Side-chain requirements of a nanobody directed at a fungal lectin-like protein

A phenylalanine on a helical segment was the most distinctive residue of the target site, which also included a neighbouring alanine, tyrosines on a strand and a loop, and loop aspartates. The target was a protein from Pyronemataceae, annotated as similar to a Colletotrichum higginsianum lectin (accession CCF41523), and the binder was a nanobody of 115 residues.

Target sequence: MRSTLMITAVVGLFMGSVWSQSQTPDGSCGGINKFLCNNPAFGSCCSSSGYCGTGMDYCGQGCQATFSNSTTSCMTKPPSSNGNCGGAENITCSGGPYDGSCCSKYGFCGKTASFCSTLGGCQAEFGAACTLP

Starting nanobody: EVQLVESGGGLVQTGDSLRLSCAASGSTSGINAVAWFRQAPGKQRELVARVFSSGRIYYADFAKVRFTISRDTAKQTVYLQMSSLRPEDTAVYYCAVDKKGARYWGQGTQVTVSS

Structure prediction before any mutation:
């Protein structure tokens, strides 16, 4: 893969590499400039809003792995920030505002039997332990 | 819904000191960091100093000897103490708050350093 260096040397400083991503100069990331969160001044995770930081607000649900310091910077099983769980992002009800909730078969965090019943399709991987029946 | 107001800028001479203030109002929950940036005419905005919620502080190379960032949490105010000012420090200085994955800016305060 080759990228023309208009991104890193728009002032005519093509230092050779076609795949160099620009380190964030100001803590912004992704978006049209495609800055990376590999600058220790700002943090390693690119939030869904396009800013570098640490902790759940940056590395959790919505974290942009492509623009984070490394592909492992984002949480692999982020706690839910909105009550959704499961899905392609592997969102868990555990460890955030919904801690203690089960993940229903429909991908929502809750604590009643409709969320937690094994027979009802509770997703044990993405929340508190499911309960029988 | 955080609002930021900078103050303390002005016209000074080379070698002078200034203290900038950034007063925050509104919701301050979820703050990850507070920072000062500056933008000289015709140049890109650049980081001056940043204080993380942990208390860790970062300074740009040009600032780390002459500038000090500090925070008064009781007053919800962040300060930038600038000493030994030089003409190249002339810029609009902006306060920024990183909160819940986003960034919020103040209006900026002008600092002009004459030779």
């Amino acid at each position: 893969m080759r990228s023309t260096l208009m991104i890193t040397a728009v002032v005519g400083l093509f230092m050779g590499s076609v795949w160099s991503q620009s380190q964030t100069p100001d803590g912004s990331c992704g978006g049209i400039n495609k800055f990376l969160c590999n600058n220790p001044a700002f943090g390693s995770c690119c939030s869904s809003s396009g800013y570098c930081g640490t902790g759940m607000d940056y590395c959790g649900q919505g974290c942009q792995a492509t623009f984070s310091n490394s592909t492992t910077s984002c949480m692999t099983k982020p706690p839910s920030s909105n009550g959704n769980c499961g899905g392609a992002e592997n969102i868990t009800c555990s460890g955030g505002p919904y801690d203690g909730s089960c993940c229903s078969k429909y991908g929502f965090c809750g604590k009643t039997a409709s969320f937690c019943s094994t027979l009802g399709g509770c997703q044990a991987e993405f929340g508190a332990a499911c309960t029988l029946p | 819904e955080v609002q930021l107001v900078e103050s303390g800028g002005g016209l000074v001479q080379t070698g002078d000191s200034l203290r900038l203030s950034c007063a925050a109002s509104g919701s301050t929950s979820g703050i990850n960091a507070v920072a000062w940036f500056r933008q000289a005419p015709g140049k890109q905005r650049e980081l001056v100093a940043r204080v993380f919620s942990s208390g860790r502080i970062y300074y740009a190379d040009f600032a780390k000897v002459r500038f000090t960032i500090s925070r008064d949490t009781a007053k919800q105010t962040v300060y930038l103490q600038m000493s030994s000012l030089r003409p190249e420090d002339t810029a609009v200085y902006y306060c920024a708050v990183d909160k819940k994955g986003a960034r919020y800016w103040g209006q900026g305060t002008q600092v002009t350093v004459s030779s």

All structures and binding outcomes described here came from prediction, and none was measured. Each design was made from, and compared with, the working design, meaning the best obtained up to that point. Numbering runs sequentially along each chain and follows no antibody convention. Both chains began with a tyrosine at position 58.

1. R50W+K100R seemed, in the prediction, to help binding. In CDR2, Arg50 had hydrogen-bonded to the backbone of target Ala41 and lain against target Phe42; Trp50 gave up the bond but offered Phe42 a broad aromatic face. In CDR3, Arg100 kept the lysine's contact with target Asp57 and added a salt bridge. Binder Leu47 also reached target Asp26, and binder Tyr58 reached target Phe42. Either mutation could have supplied the gain, and both entered the working design.

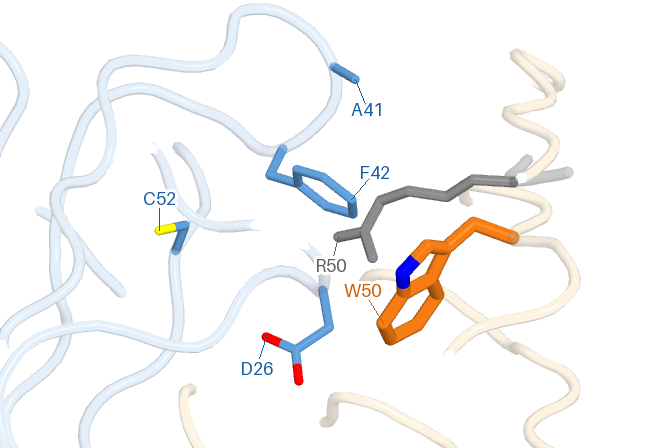
R50W, with the old side chain in gray, the new one in orange, and target Asp26, Ala41, Phe42 and Cys52 in blue. Here and below, any dashes link polar atoms that lie close in one sampled model; some don't hold up in repeat predictions, and the text doesn't count them.

2. N32Y+Y58F+D98N was classed as neutral for predicted affinity. In CDR1, Tyr32 retained the asparagine's contact with target Tyr58, reached target Gly53 and hydrogen-bonded to the backbone of target Phe42. The backbone of binder Gly101 gained a hydrogen bond to target Tyr58, while binder Phe58 and Asn98 reproduced their predecessors' contacts. The added interactions brought no net benefit, and the mutations were not kept.

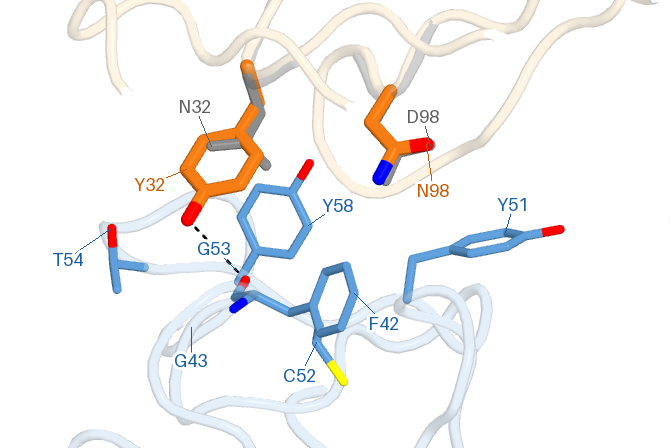
N32Y and D98N with target Phe42, Tyr51, Gly53 and Tyr58.

3. R103V was expected to weaken the complex severely. Arg103 of CDR3 had hydrogen-bonded to the backbone of target Asp26 and rested on target Tyr51, and with valine the nanobody could not be placed reliably. A short, branched side chain with no hydrogen-bond donor presumably served neither role, so Arg103 stayed.

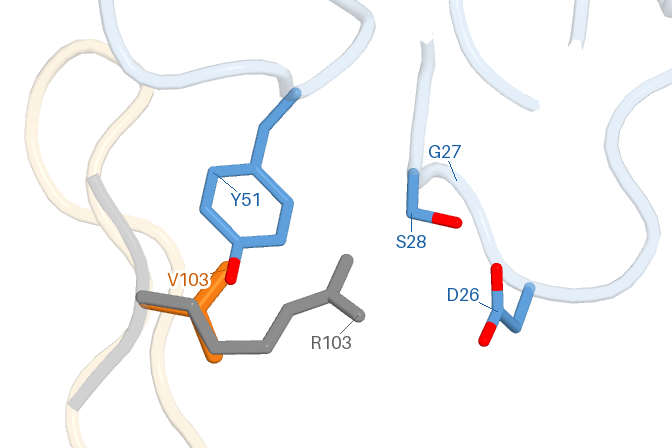
R103V laid onto the earlier design's pose, with target Asp26, Gly27, Ser28 and Tyr51.

4. In the D98G variant, modelled binding was about as strong as in the working design. Asp98 of CDR3 had only grazed target Tyr51, Cys52 and Tyr58, and glycine grazed just the last of these. The carboxylate apparently contributed little, but its removal offered no advantage, and Asp98 remained.

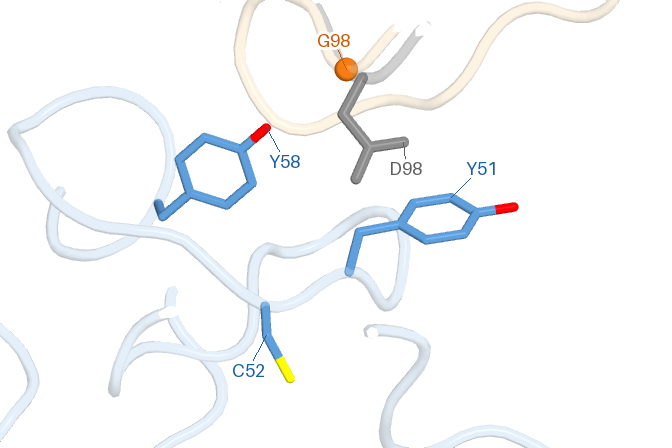
D98G beside target Tyr51, Cys52 and Tyr58.

5. G30H+N32F+I57T, applied to the working design, yielded a tighter predicted binder. Phe32 lay against target Gly53 as well as target Tyr58, where asparagine had met only the tyrosine. Glycine leaves its backbone exposed, which can suit a flat ring. His30, like Gly30, only brushed target Asp57, and binder position 57 made no lasting contact before or after. Phe32 was thus the likeliest contributor, although it was not isolated and the similar Tyr32 had brought no net gain in design 2. All three mutations were carried forward.

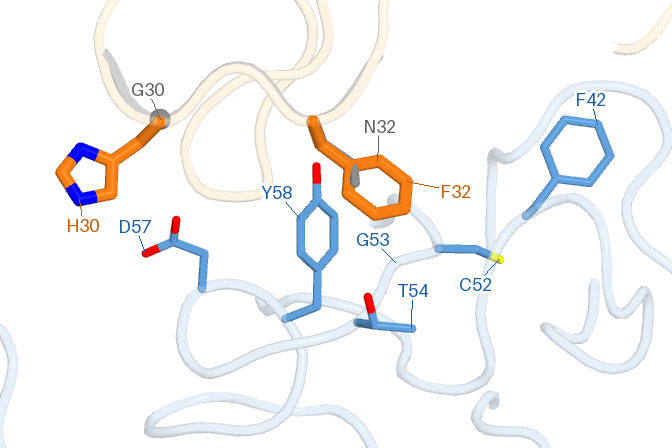
N32F and G30H with target Gly53, Thr54, Asp57 and Tyr58.

6. Following F32E+G101W, predicted binding was greatly reduced. No dependable complex emerged, and the pair was discarded. Glutamate put a charge where Phe32 had covered target Gly53 and Tyr58, while tryptophan added bulk where the backbone of binder Gly101 had hydrogen-bonded to target Ser47. Either change might have been enough.

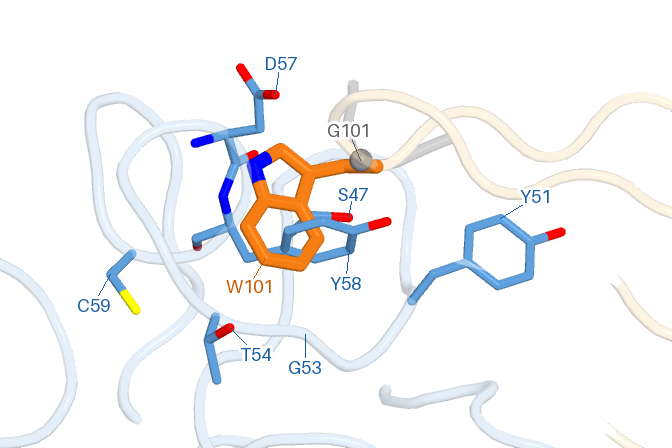
G101W laid onto the earlier design's pose, with target Ser47, Tyr51, Asp57 and Tyr58.

7. D98W+R100I appeared to hurt computed binding badly. The nanobody had no well-defined position on the target, and neither mutation was kept. Isoleucine removed the positive charge beside target Asp57, and tryptophan may have been too large for the space near target Tyr51 and Tyr58, which binder Asp98 had only skimmed.

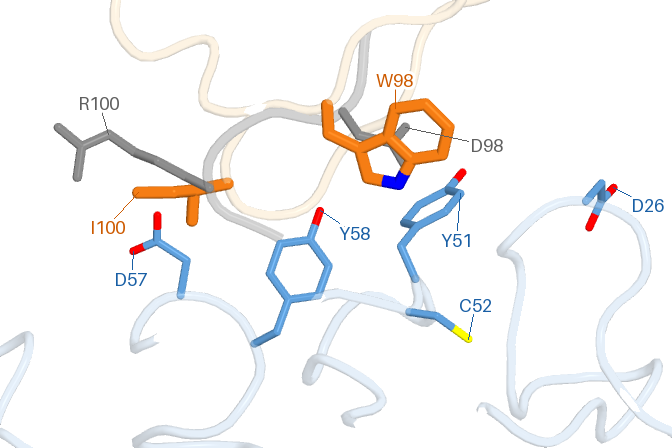
D98W+R100I with target Tyr51, Cys52, Asp57 and Tyr58.

8. Y58I+D98P was classed as affinity-reducing in the prediction. Binder Tyr58, in CDR2, had spanned target Ala41 and Phe42, whereas isoleucine met only Phe42. Binder Phe52 gained contact with target Ala41, but Arg56 lost its hydrogen bond to that residue's backbone, Leu47 left target Phe42, and Phe32 left target Gly53. Pro98 remained marginal to the interface but may have constrained CDR3. The scattered losses suggested a shift in the whole fit, and the working design stood.

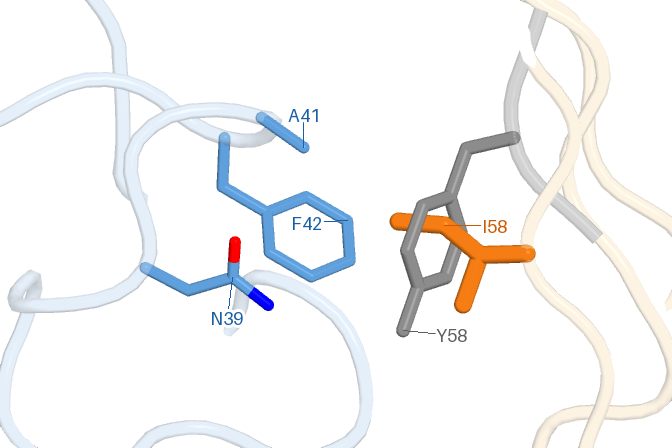
Y58I beside target Asn39, Ala41 and Phe42.

9. V34T+R56L was expected to strengthen the complex. Position 34, in CDR1, had no persistent target contact with either side chain. In CDR2, Leu56 gave up the arginine's packing and hydrogen bond at target Ala41, against which binder Phe52 now settled. These contacts did not readily explain the improvement. Both mutations joined the working design.

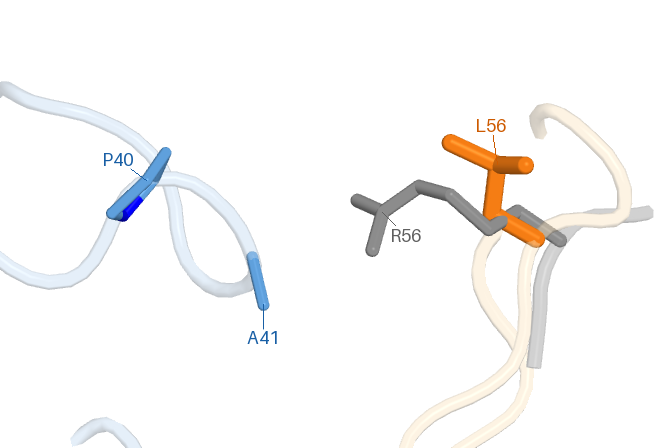
R56L beside target Pro40 and Ala41.

10. In the F32G+Y58P variant, the modelled association was far weaker than in the working design. Gly32 retained none of the phenylalanine's hold on target Gly53 and Tyr58, and binder Pro58 lost target Phe42 and scarcely reached Ala41. Stripping aromatic rings from both patches probably accounted for the decline, though their shares could not be separated. The variant was dropped.

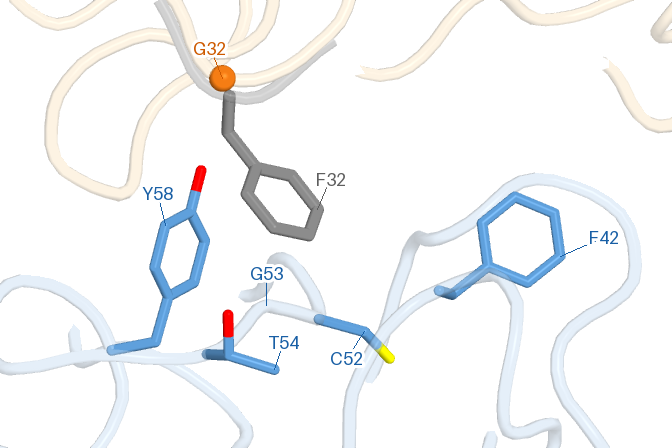
F32G with target Phe42, Gly53, Thr54 and Tyr58.

11. Y58M+G101A gave a looser predicted binder. Met58 still met target Ala41 and Phe42, and Ala101 preserved the backbone hydrogen bond to target Ser47 while adding contact with target Asp57 and Tyr58. No lost contact explained the result. Flexible methionine may have been a poor substitute for a ring, or the new methyl group may have crowded the interface. Neither was adopted.

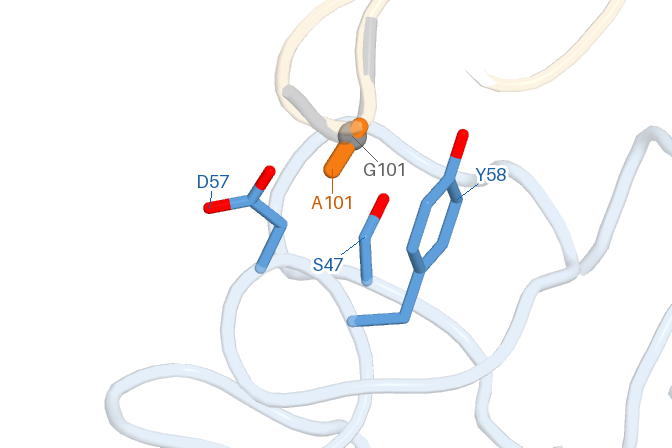
G101A with target Ser47, Asp57 and Tyr58.

12. Following D98W alone, computed binding fell steeply. The aspartate had made only glancing contact with target Tyr51 and Tyr58, yet tryptophan left no credible bound arrangement. This mutation could therefore have caused the loss in design 7 without help from R100I. Since glycine and asparagine had been tolerated, limited space was the likeliest explanation, and Asp98 was retained.

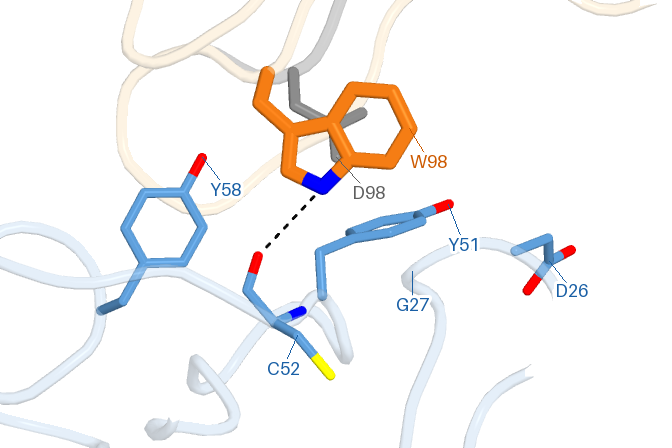
D98W with target Asp26, Tyr51, Cys52 and Tyr58.

13. H30G+F32N+R100K seemed to do considerable harm to predicted binding. Each mutation restored a starting residue. Gly30 lost the faint touch on target Asp57, Asn32 kept target Tyr58 but lost Gly53, and Lys100 still lay against target Asp57. The result was consistent with an important role for binder Phe32, without excluding one for His30 or Arg100, and all three stayed.

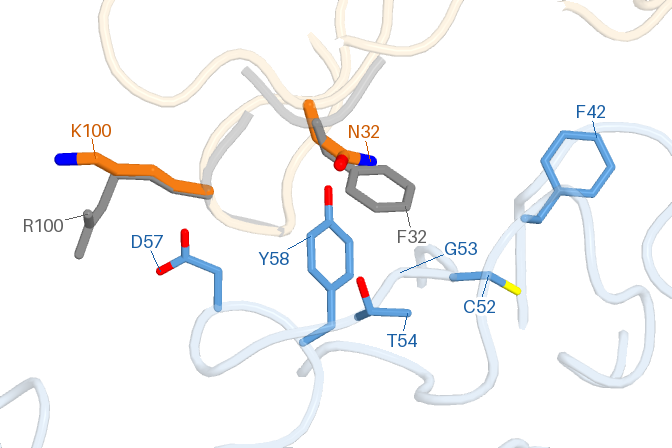
F32N and R100K with target Gly53, Thr54, Asp57 and Tyr58.

14. H30P+Y58R was classed as strongly reducing modelled affinity. Binder Arg58 held on to target Ala41 but not Phe42, and Pro30 no longer brushed target Asp57. Exchanging a ring for a flexible, charged chain beside this nonpolar patch was a plausible cause, although proline might also have distorted CDR1. The working design was unchanged.

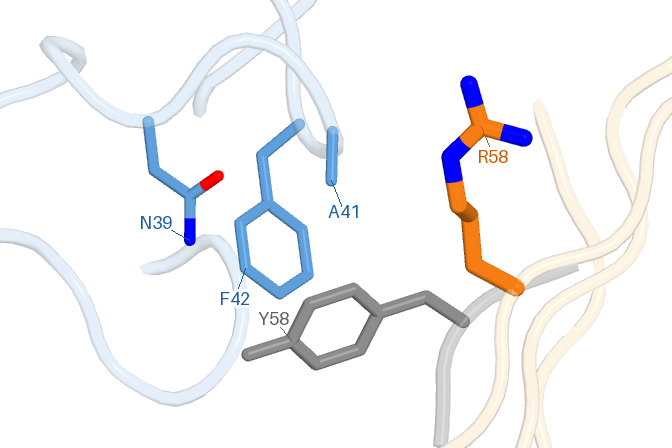
Y58R beside target Asn39, Ala41 and Phe42.

15. F32N+W50R was expected to weaken the complex markedly. Asn32 again met target Tyr58 without reaching Gly53, and Arg50 remained against target Phe42. Both of these starting residues still touched the target, which suggested that the breadth and nonpolar character of the touching surface mattered. Phe32 and Trp50 were kept, their separate contributions unresolved.

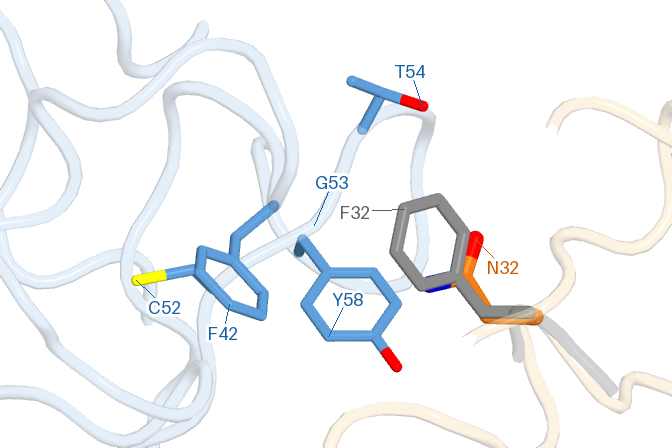
F32N with target Phe42, Cys52, Gly53 and Tyr58.

16. In the Y58G variant, predicted binding was much weaker than in the working design. Without the ring that had covered target Ala41 and Phe42, the nanobody found no reliable placement. This single mutation isolated the importance of binder Tyr58, which was retained, and made it likelier that its replacement had contributed to the losses in designs 8, 10, 11 and 14.

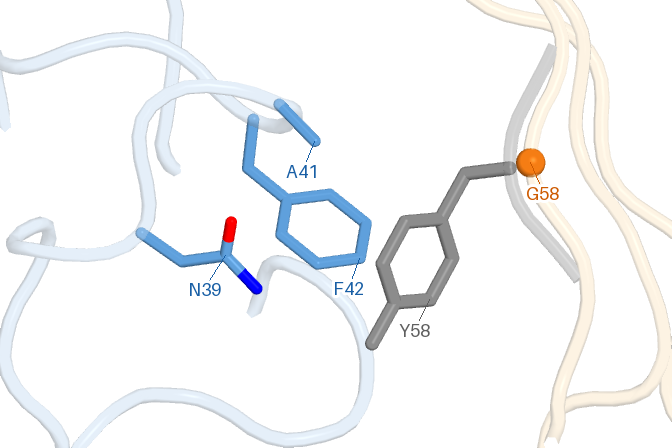
Y58G laid onto the earlier design's pose, with target Asn39, Ala41 and Phe42.

17. F52T, introduced alone, yielded a tighter binder in the prediction. Phe52 of CDR2 had pressed against target Ala41 and Phe42, whereas threonine hardly reached Ala41. Other binder residues gained, however: Trp50 hydrogen-bonded to the backbone of target Ala41, Leu56 closed against that alanine, and Phe32 extended to target Thr54. The smaller side chain may have let the surrounding surface seat more closely. F52T entered the working design.

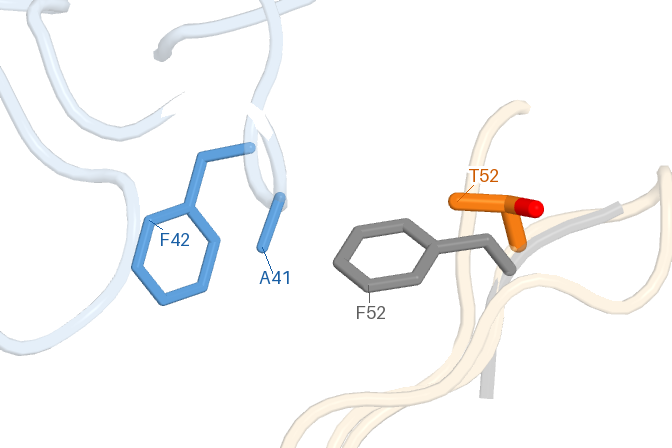
F52T beside target Ala41 and Phe42.

18. Following Y58F+G101R, computed binding was sharply reduced. No convincing complex was obtained, and neither mutation was kept. The backbone of binder Gly101 had hydrogen-bonded to target Ser47 and Tyr58, a close approach that arginine probably obstructed. Y58F had been tolerated among the mutations of design 2, so G101R was the more likely cause, although it was not tested alone.

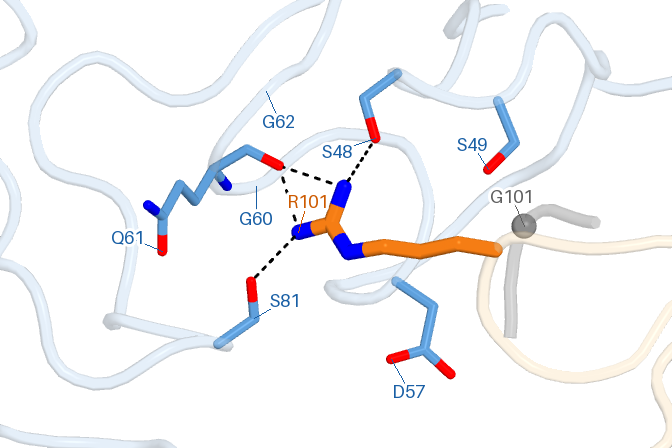
G101R with target Ser48, Ser49, Asp57 and Gln61.

The best design overall was design 17, which carried G30H+N32F+V34T+R50W+F52T+R56L+I57T+K100R. It was predicted to bind far better than the starting nanobody, and its interface was modelled with confidence.

Final nanobody: EVQLVESGGGLVQTGDSLRLSCAASGSTSHIFATAWFRQAPGKQRELVAWVTSSGLTYYADFAKVRFTISRDTAKQTVYLQMSSLRPEDTAVYYCAVDKRGARYWGQGTQVTVSS

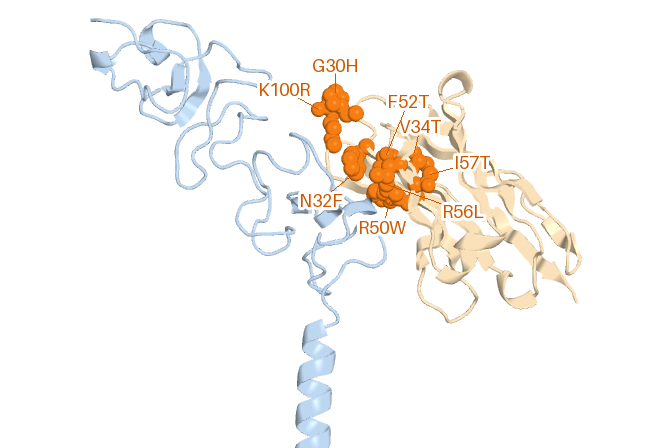
The whole final complex, with the target in pale blue, the binder in pale orange and the side chains that differ from the start as orange spheres.

Against this target, the predictions favoured aromatic side chains over two patches. Target Ala41 and Phe42 were best covered by binder Trp50 and Tyr58, supported by Leu47 and Leu56, with threonine preferred to a further ring at position 52. Target Gly53, Thr54 and Tyr58 were best covered by binder Phe32. In CDR3, the favoured residues were Arg103 against target Asp26 and Tyr51, Arg100 beside target Asp57, and Gly101, whose backbone bonded to target Ser47 and Tyr58. Framework Phe37 and Leu47 also met target Asp26 but were never varied.

The changes most clearly disfavoured, each shown by a single mutation, were valine at binder position 103, glycine at 58 and tryptophan at 98. Combined mutations also argued against non-aromatic residues at binder positions 32 and 58, and against adding a side chain at 101.